Our target is a Rha family transcriptional regulator from Acutalibacter, and the sequence we have may represent just one domain of it. The site lies toward its C-terminal end, where helices and their adjoining loops offer a largely nonpolar surface dotted with charged side chains.

The target sequence: MTVKNIHGQQAIDSREVAKMVGKQHKHLLRDIAGYVKIMETAIESKLGLNGTEPKFGPSDFFIPSTYKDSIGRELPCYLITKKGCDMIANKLTGEKGVLFTAAYVTAFEEMQETLSAGHRPPEISPAALAKLITANSKALYNAGATPFEVTEMICDTYTTWNIPAPRVLRNRASAQMTFDDLPALQPSE

The starting binder, a helical miniprotein of 65 residues: MDEELDEIEEIRREELGAISPEAVEILRDFYERLQNNPDLSPEERRELVREFLRRFRRFLRRIRQ

Backbone model:
């Protein structure tokens, strides 16, 4: 079972969910359409009263999408979020419900751990970090880099691991950043 | 230069997790380009410096995200 990250949204393709729960894909699509209709009806009749806005929508659970079959025809599917999987699992009983729940909960937790690792740098030993900085600095000076360029590299590296750069280096980098591209101001690089 | 490449391999051996191979490769490529092109003009050397810094900054930005 594969959780995909599509524009910041973790979801599982409805074809995989159908296989996992032992349903034909077209039957799962009909079930989901029914769930969406129930939610839409409840929103219109219950959350529209007195101007109260709903705190959920069907797209929080099921995102309409498409796929291409073996001959290139575009066919409908859903990208099913964790909330959508929770709703589907609630309609299952017995062994099928247990195994499906275990599978998608594990898959979404693994994706969340992967994304969290991508938002923080991996752990690094202080000795390894110091060696990397020293090797980069030496290479840059030997190639004719300016002290400003070396200092920027060092500060950027310390910042990446949330270590305060030595005050001397920060002051030097600030004093020299007047007309060159600033690393913090040009993140697209 | 052989001493510099040995230091680079030592950094890799210390196991920096998923980032150590890429950071080491960026530095190794930089050294190799300098070694293979000893007759570069000062401006050509500066361009290699800029490319190295751009690649390393992009690597750092990637691991922060």
């Amino acid at each position: 079972m594969t959780v995909k990250n599509i524009h910041g949204q973790q979801a599982i393709d409805s074809r995989e969910v159908a296989k996992m729960v032992g349903k034909q894909h077209k039957h799962l699509l009909r079930d989901i359409a029914g769930y969406v209709k129930i939610m839409e009806t409840a929103i219109e009749s219950k959350l529209g009263l007195n101007g109260t806005e709903p705190k959920f929508g069907p797209s929080d659970f099921f995102i309409p999408s498409t796929y291409k079959d073996s001959i290139g025809r575009e066919l409908p599917c859903y990208l099913i979020t964790k909330k959508g999987c929770d709703m589907i699992a609630n309609k299952l009983t017995g062994e099928k419900g247990v195994l499906f729940t275990a599978a998608y909960v594990t898959a979404f937790e693994e994706m969340q751990e992967t994304l969290s690792a991508g938002h923080r740098p991996p752990e690094i030993s202080p000795a390894a970090l110091a060696k990397l900085i020293t090797a980069n600095s030496k290479a840059l000076y030997n190639a004719g880099a300016t002290p400003f360029e070396v200092t920027e590299m060092i500060c950027d590296t310390y910042t990446t691991w949330n270590i305060p750069a030595p005050r001397v280096l920060r002051n030097r980098a600030s004093a020299q950043m007047t007309f060159d591209d600033l690393p913090a101001l040009q993140p697209s690089e | 230069m052989d001493e510099e490449l040995d230091e680079i391999e030592e950094i890799r051996r210390e196991e920096l997790g998923a980032i150590s191979p890429e950071a080491v490769e960026i530095l190794r490529d930089f050294y190799e380009r300098l070694q293979n092109n000893p007759d570069l003009s000062p401006e050509e050397r500066r361009e290699l410096v800029r490319e190295f810094l751009r690649r390393f900054r992009r690597f750092l930005r990637r691991i922060r995200q």

Every structure you meet here, and every gain, loss or tie, is a computational estimate and not a measurement. A script picks the substitutions and applies them to the best design so far, which we will call the incumbent. Substitutions are always in the binder, whose numbering stops at 65, so any higher number belongs to the target.

## Design 1: along helix 4

We begin with R46->H + F52->W + L60->T + I63->V. R46 grazes the target's G144, F52 rests on N136 and L140, L60 lies against D156, T157 and T160, and I63 meets P121, T160 and W161.

The variant shows far poorer predicted binding, and we keep the starting design. No reliable pose emerges, so there are no new contacts to inspect. A bulkier ring at 52 and shorter side chains at 60 and 63 could each spoil the fit, but we cannot separate them.

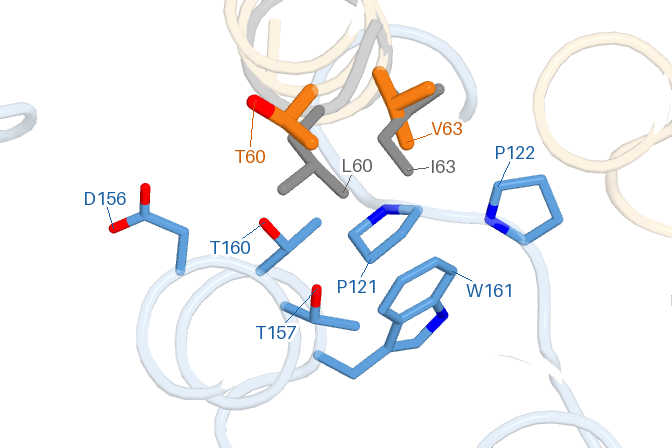
I63->V and L60->T, laid onto the earlier pose near P121, D156, T157, T160 and W161, with old side chains gray, new ones orange and target residues blue. The close-ups each come from a single predicted structure, whose polar contacts are dashed; the description keeps to bonds found in a majority of the models.

## Design 2: a ring on helix 2

Next comes E15->Y, replacing a glutamate that has no steady contact with the target.

This variant is predicted to associate less readily than the incumbent, and we drop it. The tyrosine does reach A127, A128 and K131, but the binder's E14 stops packing against K131, and Q65 loses its backbone hydrogen bond to H119. The new contacts apparently fail to pay for those they displace.

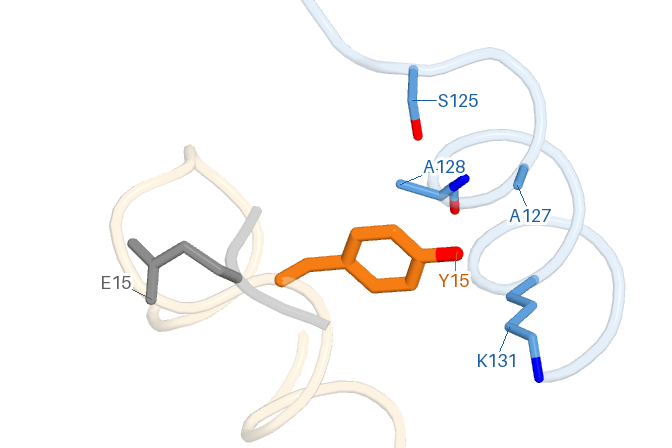
E15->Y beside the target's A127, A128 and K131.

## Design 3: position 49

Now take V49->A. The valine, on helix 4, sits against A143 and A145.

With this substitution, the modelled association seems to hold, and the incumbent stays. Alanine only brushes L140, A143 and A145, and L60 loses T157. Meanwhile, the binder's R45 settles onto A143 and hydrogen-bonds to the backbone of N142, which may offset the loss.

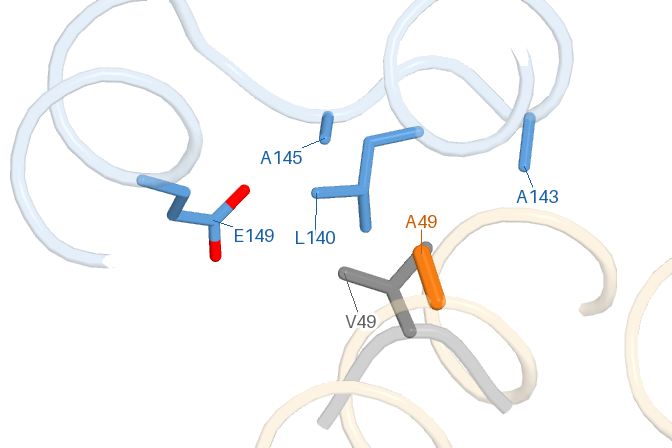
V49->A near L140, A143, A145 and E149.

## Design 4: helices 1 and 4

Consider E4->M + F56->Y. E4 makes glancing contact with K138, while F56 lies against L132 and M153.

The variant shows better computed binding and becomes the incumbent. M4 packs against K138. Y56 gives up L132, keeps M153 and hydrogen-bonds to T157. Elsewhere, L60 gains W161 and Y31 loses A139. Tyrosine plausibly suits this spot by offering a ring to the methionine and a hydroxyl to the threonine, though either substitution could be responsible for the gain.

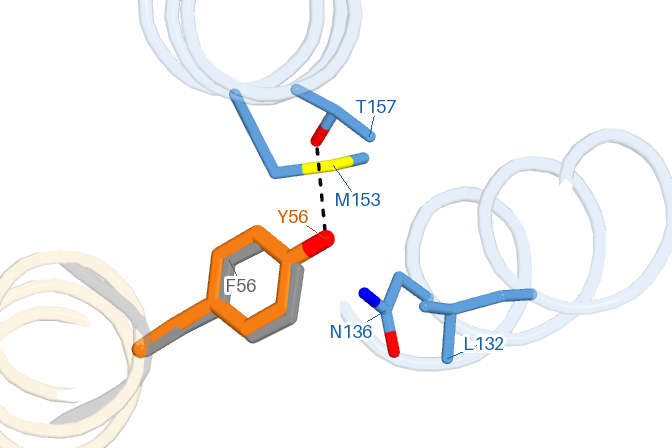
F56->Y among L132, N136, M153 and T157.

## Design 5: two branched side chains

Here we have E14->V + F52->I. E14, in a loop, touches A128 and forms a salt bridge with K131. F52 covers N136 and L140.

The variant is expected to associate far less readily than the incumbent, and is discarded. The model cannot place it with confidence. Valine cannot make the salt bridge, and isoleucine lacks phenylalanine's broad, flat face, so either might be the cause.

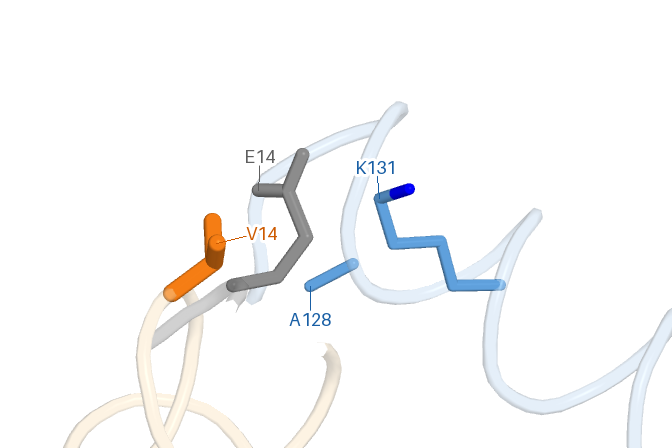
E14->V next to A128 and K131.

## Design 6: positions 31 and 58

We turn to Y31->I + R58->A, on helices 3 and 4. Neither residue touches the target consistently in the incumbent.

With this pair, predicted association appears to stay level, so neither is adopted. I31 reaches A139, while A58 remains out of contact. A small added nonpolar contact seems to make little difference here.

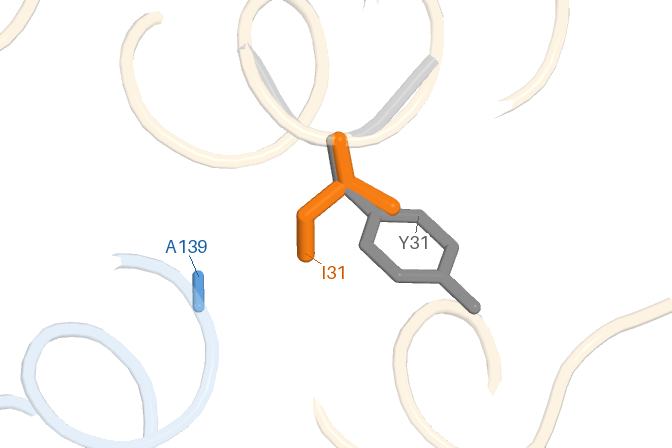
Y31->I beside A139.

## Design 7: leucine to asparagine

Next is L53->N + L60->N. L53 nestles against L140, E149 and M153, and L60 against D156, T160 and W161.

The variant shows much poorer predicted binding, with no dependable pose, and we leave it behind. Asparagine is near leucine in size, but burying its amide is costly without hydrogen-bond partners. Helix 4 probably needs nonpolar packing at one or both positions.

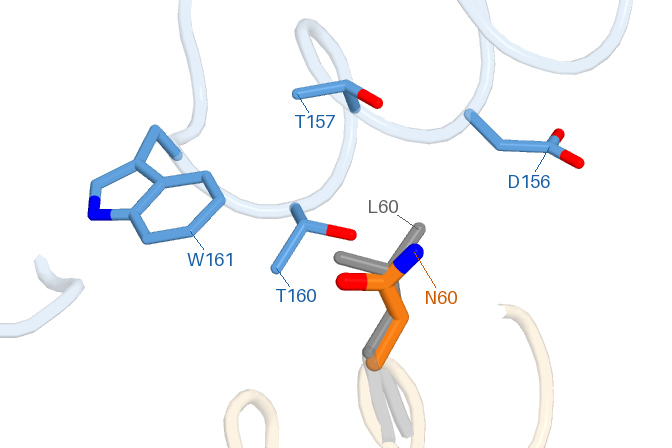
L60->N, laid onto the earlier pose by D156, T157, T160 and W161.

## Design 8: a hydroxyl and a charge

Now try F52->Y + R57->E. F52 contacts N136 and L140, and R57 forms salt bridges with E152 and D156.

The model has this variant associating far less readily than the incumbent, which stays. No convincing complex forms. Glutamate would bring a negative charge up to acidic target residues, and the hydroxyl at 52 may have no room. Both explanations are reasonable, and neither is isolated.

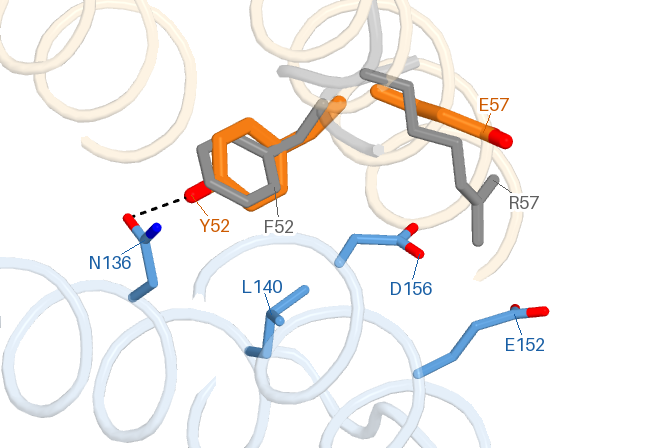
F52->Y and R57->E with N136, L140, E152 and D156.

## Design 9: position 62

R62->E reverses another charge on helix 4. This arginine has no lasting contact with the target.

With the reversal, computed association seems to hold, and we retain the incumbent. E62 stays clear of the target too, while the binder's I19 gains I124 and its A23 loses L132. Charge presumably matters little when it has no partner across the interface.

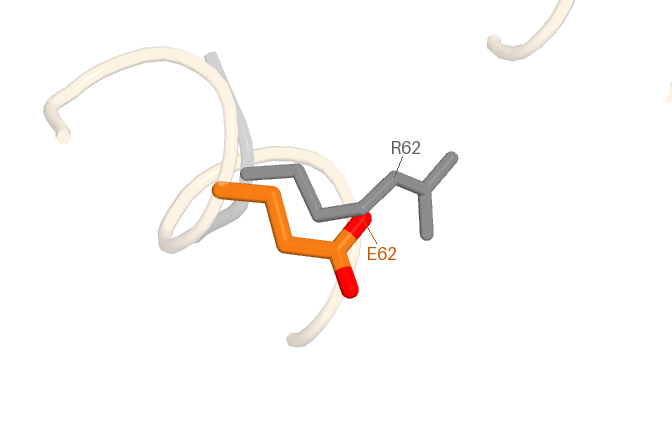
R62->E, with no target residue close enough to draw.

## Design 10: the loop after helix 2

We come to S20->M. The serine makes no regular contact with the target.

The variant shows better predicted binding and takes over as incumbent. M20 packs against W161, which I19 lets go. E15 now lies against I124 and hydrogen-bonds to S125, including its backbone. At K131, the binder loses E10's salt bridge and E14's packing. A long, flexible methionine suits a tryptophan ring, so the benefit likely comes from that contact, the resettling of helix 2, or both.

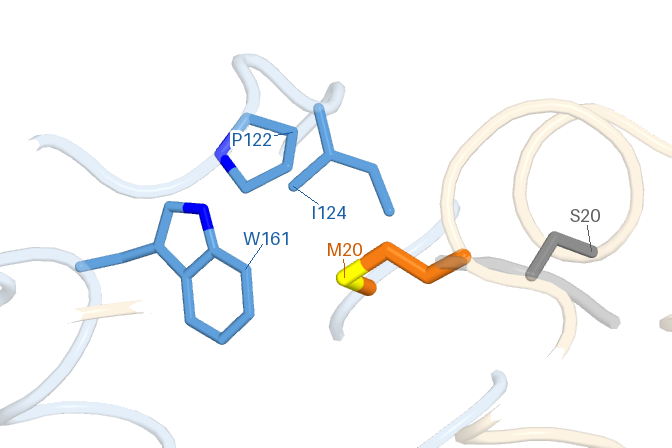
S20->M near P122, I124 and W161.

## Design 11: polar replacements

Take M20->T + L53->H + L60->N + Q65->T. M20 touches W161, L53 meets L140, E149 and M153, and L60 meets D156 and T160. Q65 makes a backbone hydrogen bond to H119.

This variant is predicted to associate much less readily than the incumbent, and is rejected. Its placement is too uncertain to read. As in design 7, both leucines turn polar, which suggests a shared cause, although shortening residue 20 may contribute.

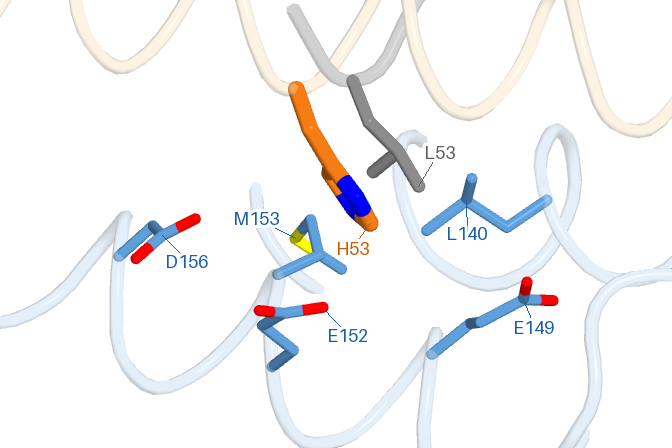
L53->H among L140, E149, E152, M153 and D156.

## Design 12: smaller side chains

Next we have M1->S + I19->V + Y31->I + V49->A. M1 and Y31 have no steady target contacts. I19 rests on P122, and V49 on L140, A143 and A145.

With these substitutions, modelled association seems to improve, and all are carried forward. S1 stays out of contact, V19 keeps P122, I31 reaches A139, and A49 just skims L140 and A143. The binder's R45 gains a hydrogen bond to N142 and packs against A143, while M4 shifts from A135 to A139.

Notice that R45 also engaged in design 3, so alanine at 49 may make room for it. Yet V49->A and Y31->I each appeared in an earlier tie, and we cannot credit any single substitution.

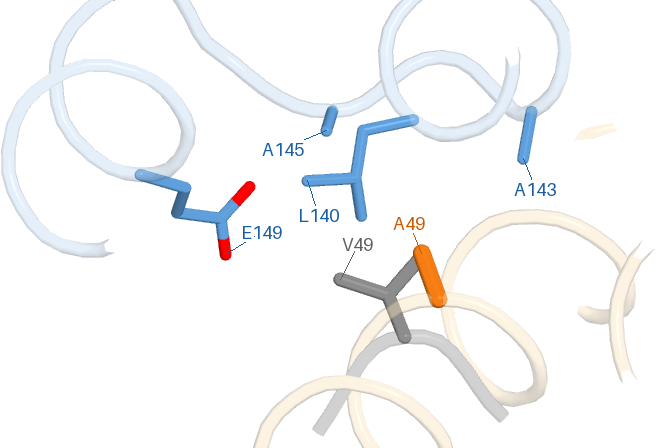
V49->A beside L140, A143, A145 and E149.

## Design 13: helices 2 and 3

Consider E15->R + L27->Q. E15 lies against I124 and A128 and hydrogen-bonds to S125. L27 packs against A135 and N136.

The variant shows poorer computed binding, so the incumbent stands. R15 merely grazes P122, while Q27 hydrogen-bonds to N136 and the backbone of L132. M20 gains I124, but M4 loses A139, and the salt bridges from E7 to K138 and E14 to K131 disappear. The glutamine's new bonds apparently cannot cover these losses, though the blame may lie with either substitution.

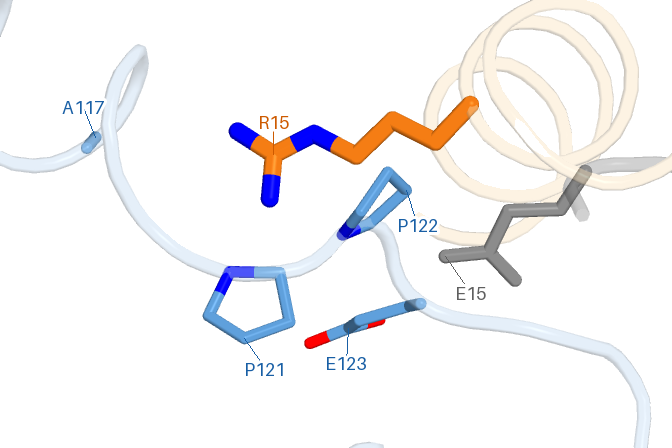
E15->R near A117, P121, P122 and E123.

## Design 14: position 14

Now E14->Y, which replaces the glutamate that forms a salt bridge with K131.

The variant is expected to associate about as readily as the incumbent, and is not adopted. Y14 finds no steady partner. E15 loses I124 and its bond to the S125 backbone, while M20 picks up I124. The salt bridge thus looks dispensable, which shifts suspicion for design 5 toward F52->I.

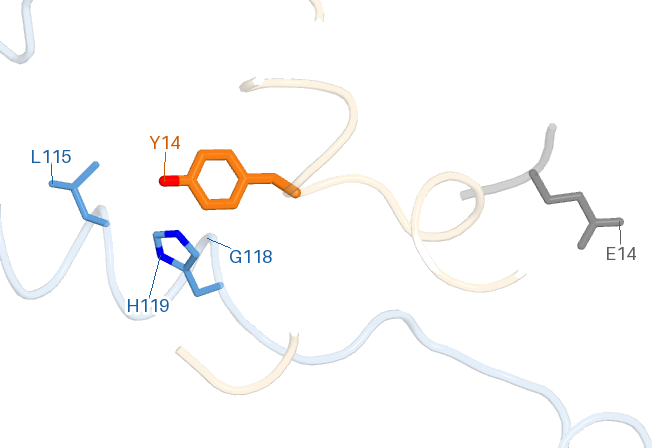
E14->Y with the target's L115, G118 and H119.

## Design 15: helices 3 and 4

Here is L27->Y + L53->H + R57->K + R64->Q. L27 contacts A135 and N136, and L53 contacts L140, E149 and M153. R57 pairs with D156, and R64 leans on T160.

With this set, predicted association seems to deteriorate sharply, and we discard it. No trustworthy pose remains. A polar residue at 53 again accompanies a collapse, this time with L60 intact. That points toward 53, although the other substitutions could also do harm.

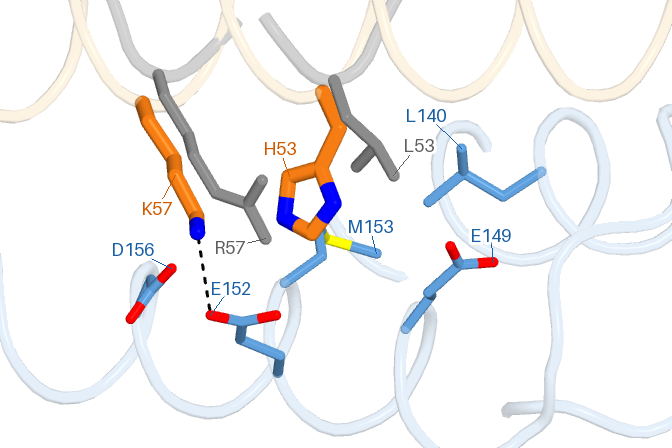
L53->H and R57->K facing L140, E149, E152, M153 and D156.

## Design 16: position 16

We move to L16->S. This helix 2 leucine packs against L132.

The variant shows essentially unchanged predicted binding, and the incumbent remains. Serine leaves the interface, and E15 loses I124 and the S125 backbone bond. However, M20 moves from W161 to I124 and L132, and V19 takes up W161. Neighboring nonpolar residues seem able to fill the gap.

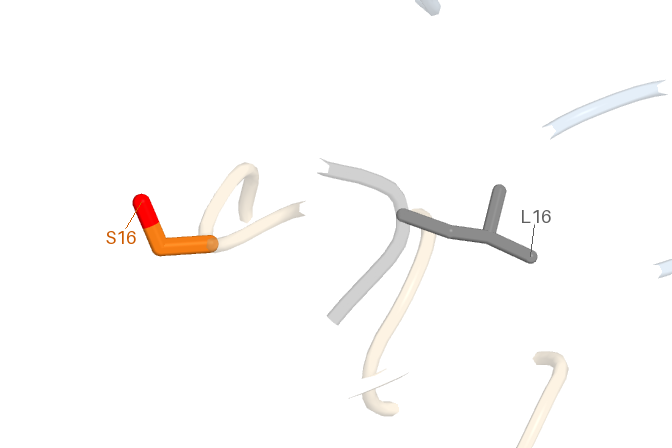
L16->S, with no target residue within drawing distance.

## Design 17: helices 1, 2 and 4

Take M4->Q + E15->N + V19->D + Y56->F. M4 touches A139, E15 engages I124, S125 and A128, and V19 rests on P122. Y56 packs against M153 and hydrogen-bonds to T157.

The variant is modelled as associating less readily than the incumbent, and is set aside. The pose shifts. Q4 and N15 have no steady contacts, D19 only brushes W161, and F56 lies on L132 and M153, unable to bond to T157. The binder's M20, F59 and L60 gain packing, but L16 loses L132, and the salt bridges to K131 and K138 go. The decline may reflect several losses together.

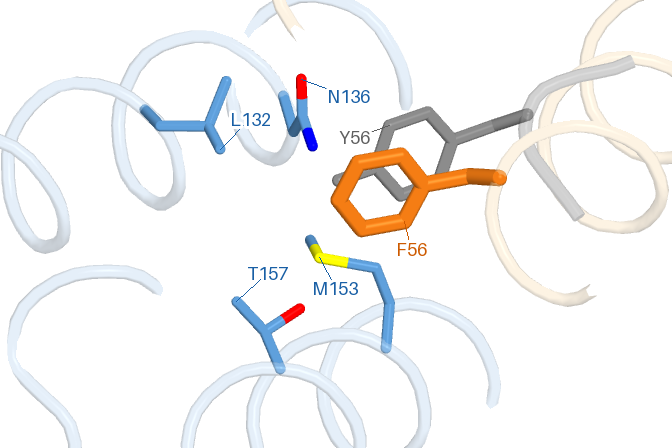
Y56->F among L132, N136, M153 and T157.

## What this target wants

The best design overall is design 12, which carries M1->S + E4->M + I19->V + S20->M + Y31->I + V49->A + F56->Y. Its predicted binding is far better than that of the start, and its interface is modelled with confidence.

Its sequence: SDEMLDEIEEIRREELGAVMPEAVEILRDFIERLQNNPDLSPEERRELAREFLRRYRRFLRRIRQ

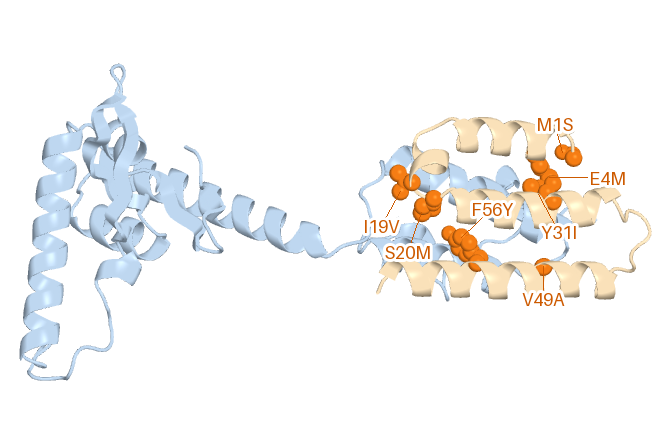
The whole final complex, with the target pale blue, the binder pale orange and side chains that differ from the start as orange spheres.

The predictions favor a nonpolar face on helix 4: phenylalanine at 52 against N136 and L140, leucine at 53 against L140 and M153, and leucine at 60 against D156 and T160. Every design that alters one of these loses its pose, though always with other substitutions present. On helix 3, L27, F30, I31 and L34 extend that face over A135, A139 and A143, with F30 and L34 never tested.

Around this core, the predictions favor methionine at 20 near W161, the only gain from a lone substitution. With less certainty, they favor tyrosine at 56 for T157, methionine at 4, arginine at 57 opposite D156, and glutamate at 15 for S125. A small residue at 49 may let R45 reach N142. Positions 14, 16, 58 and 62 tolerate the changes tried.

What they advise against is making the helix 4 leucines polar, reshaping the ring at 52, pointing an acid at E152 and D156, or putting a bulky side chain at 15.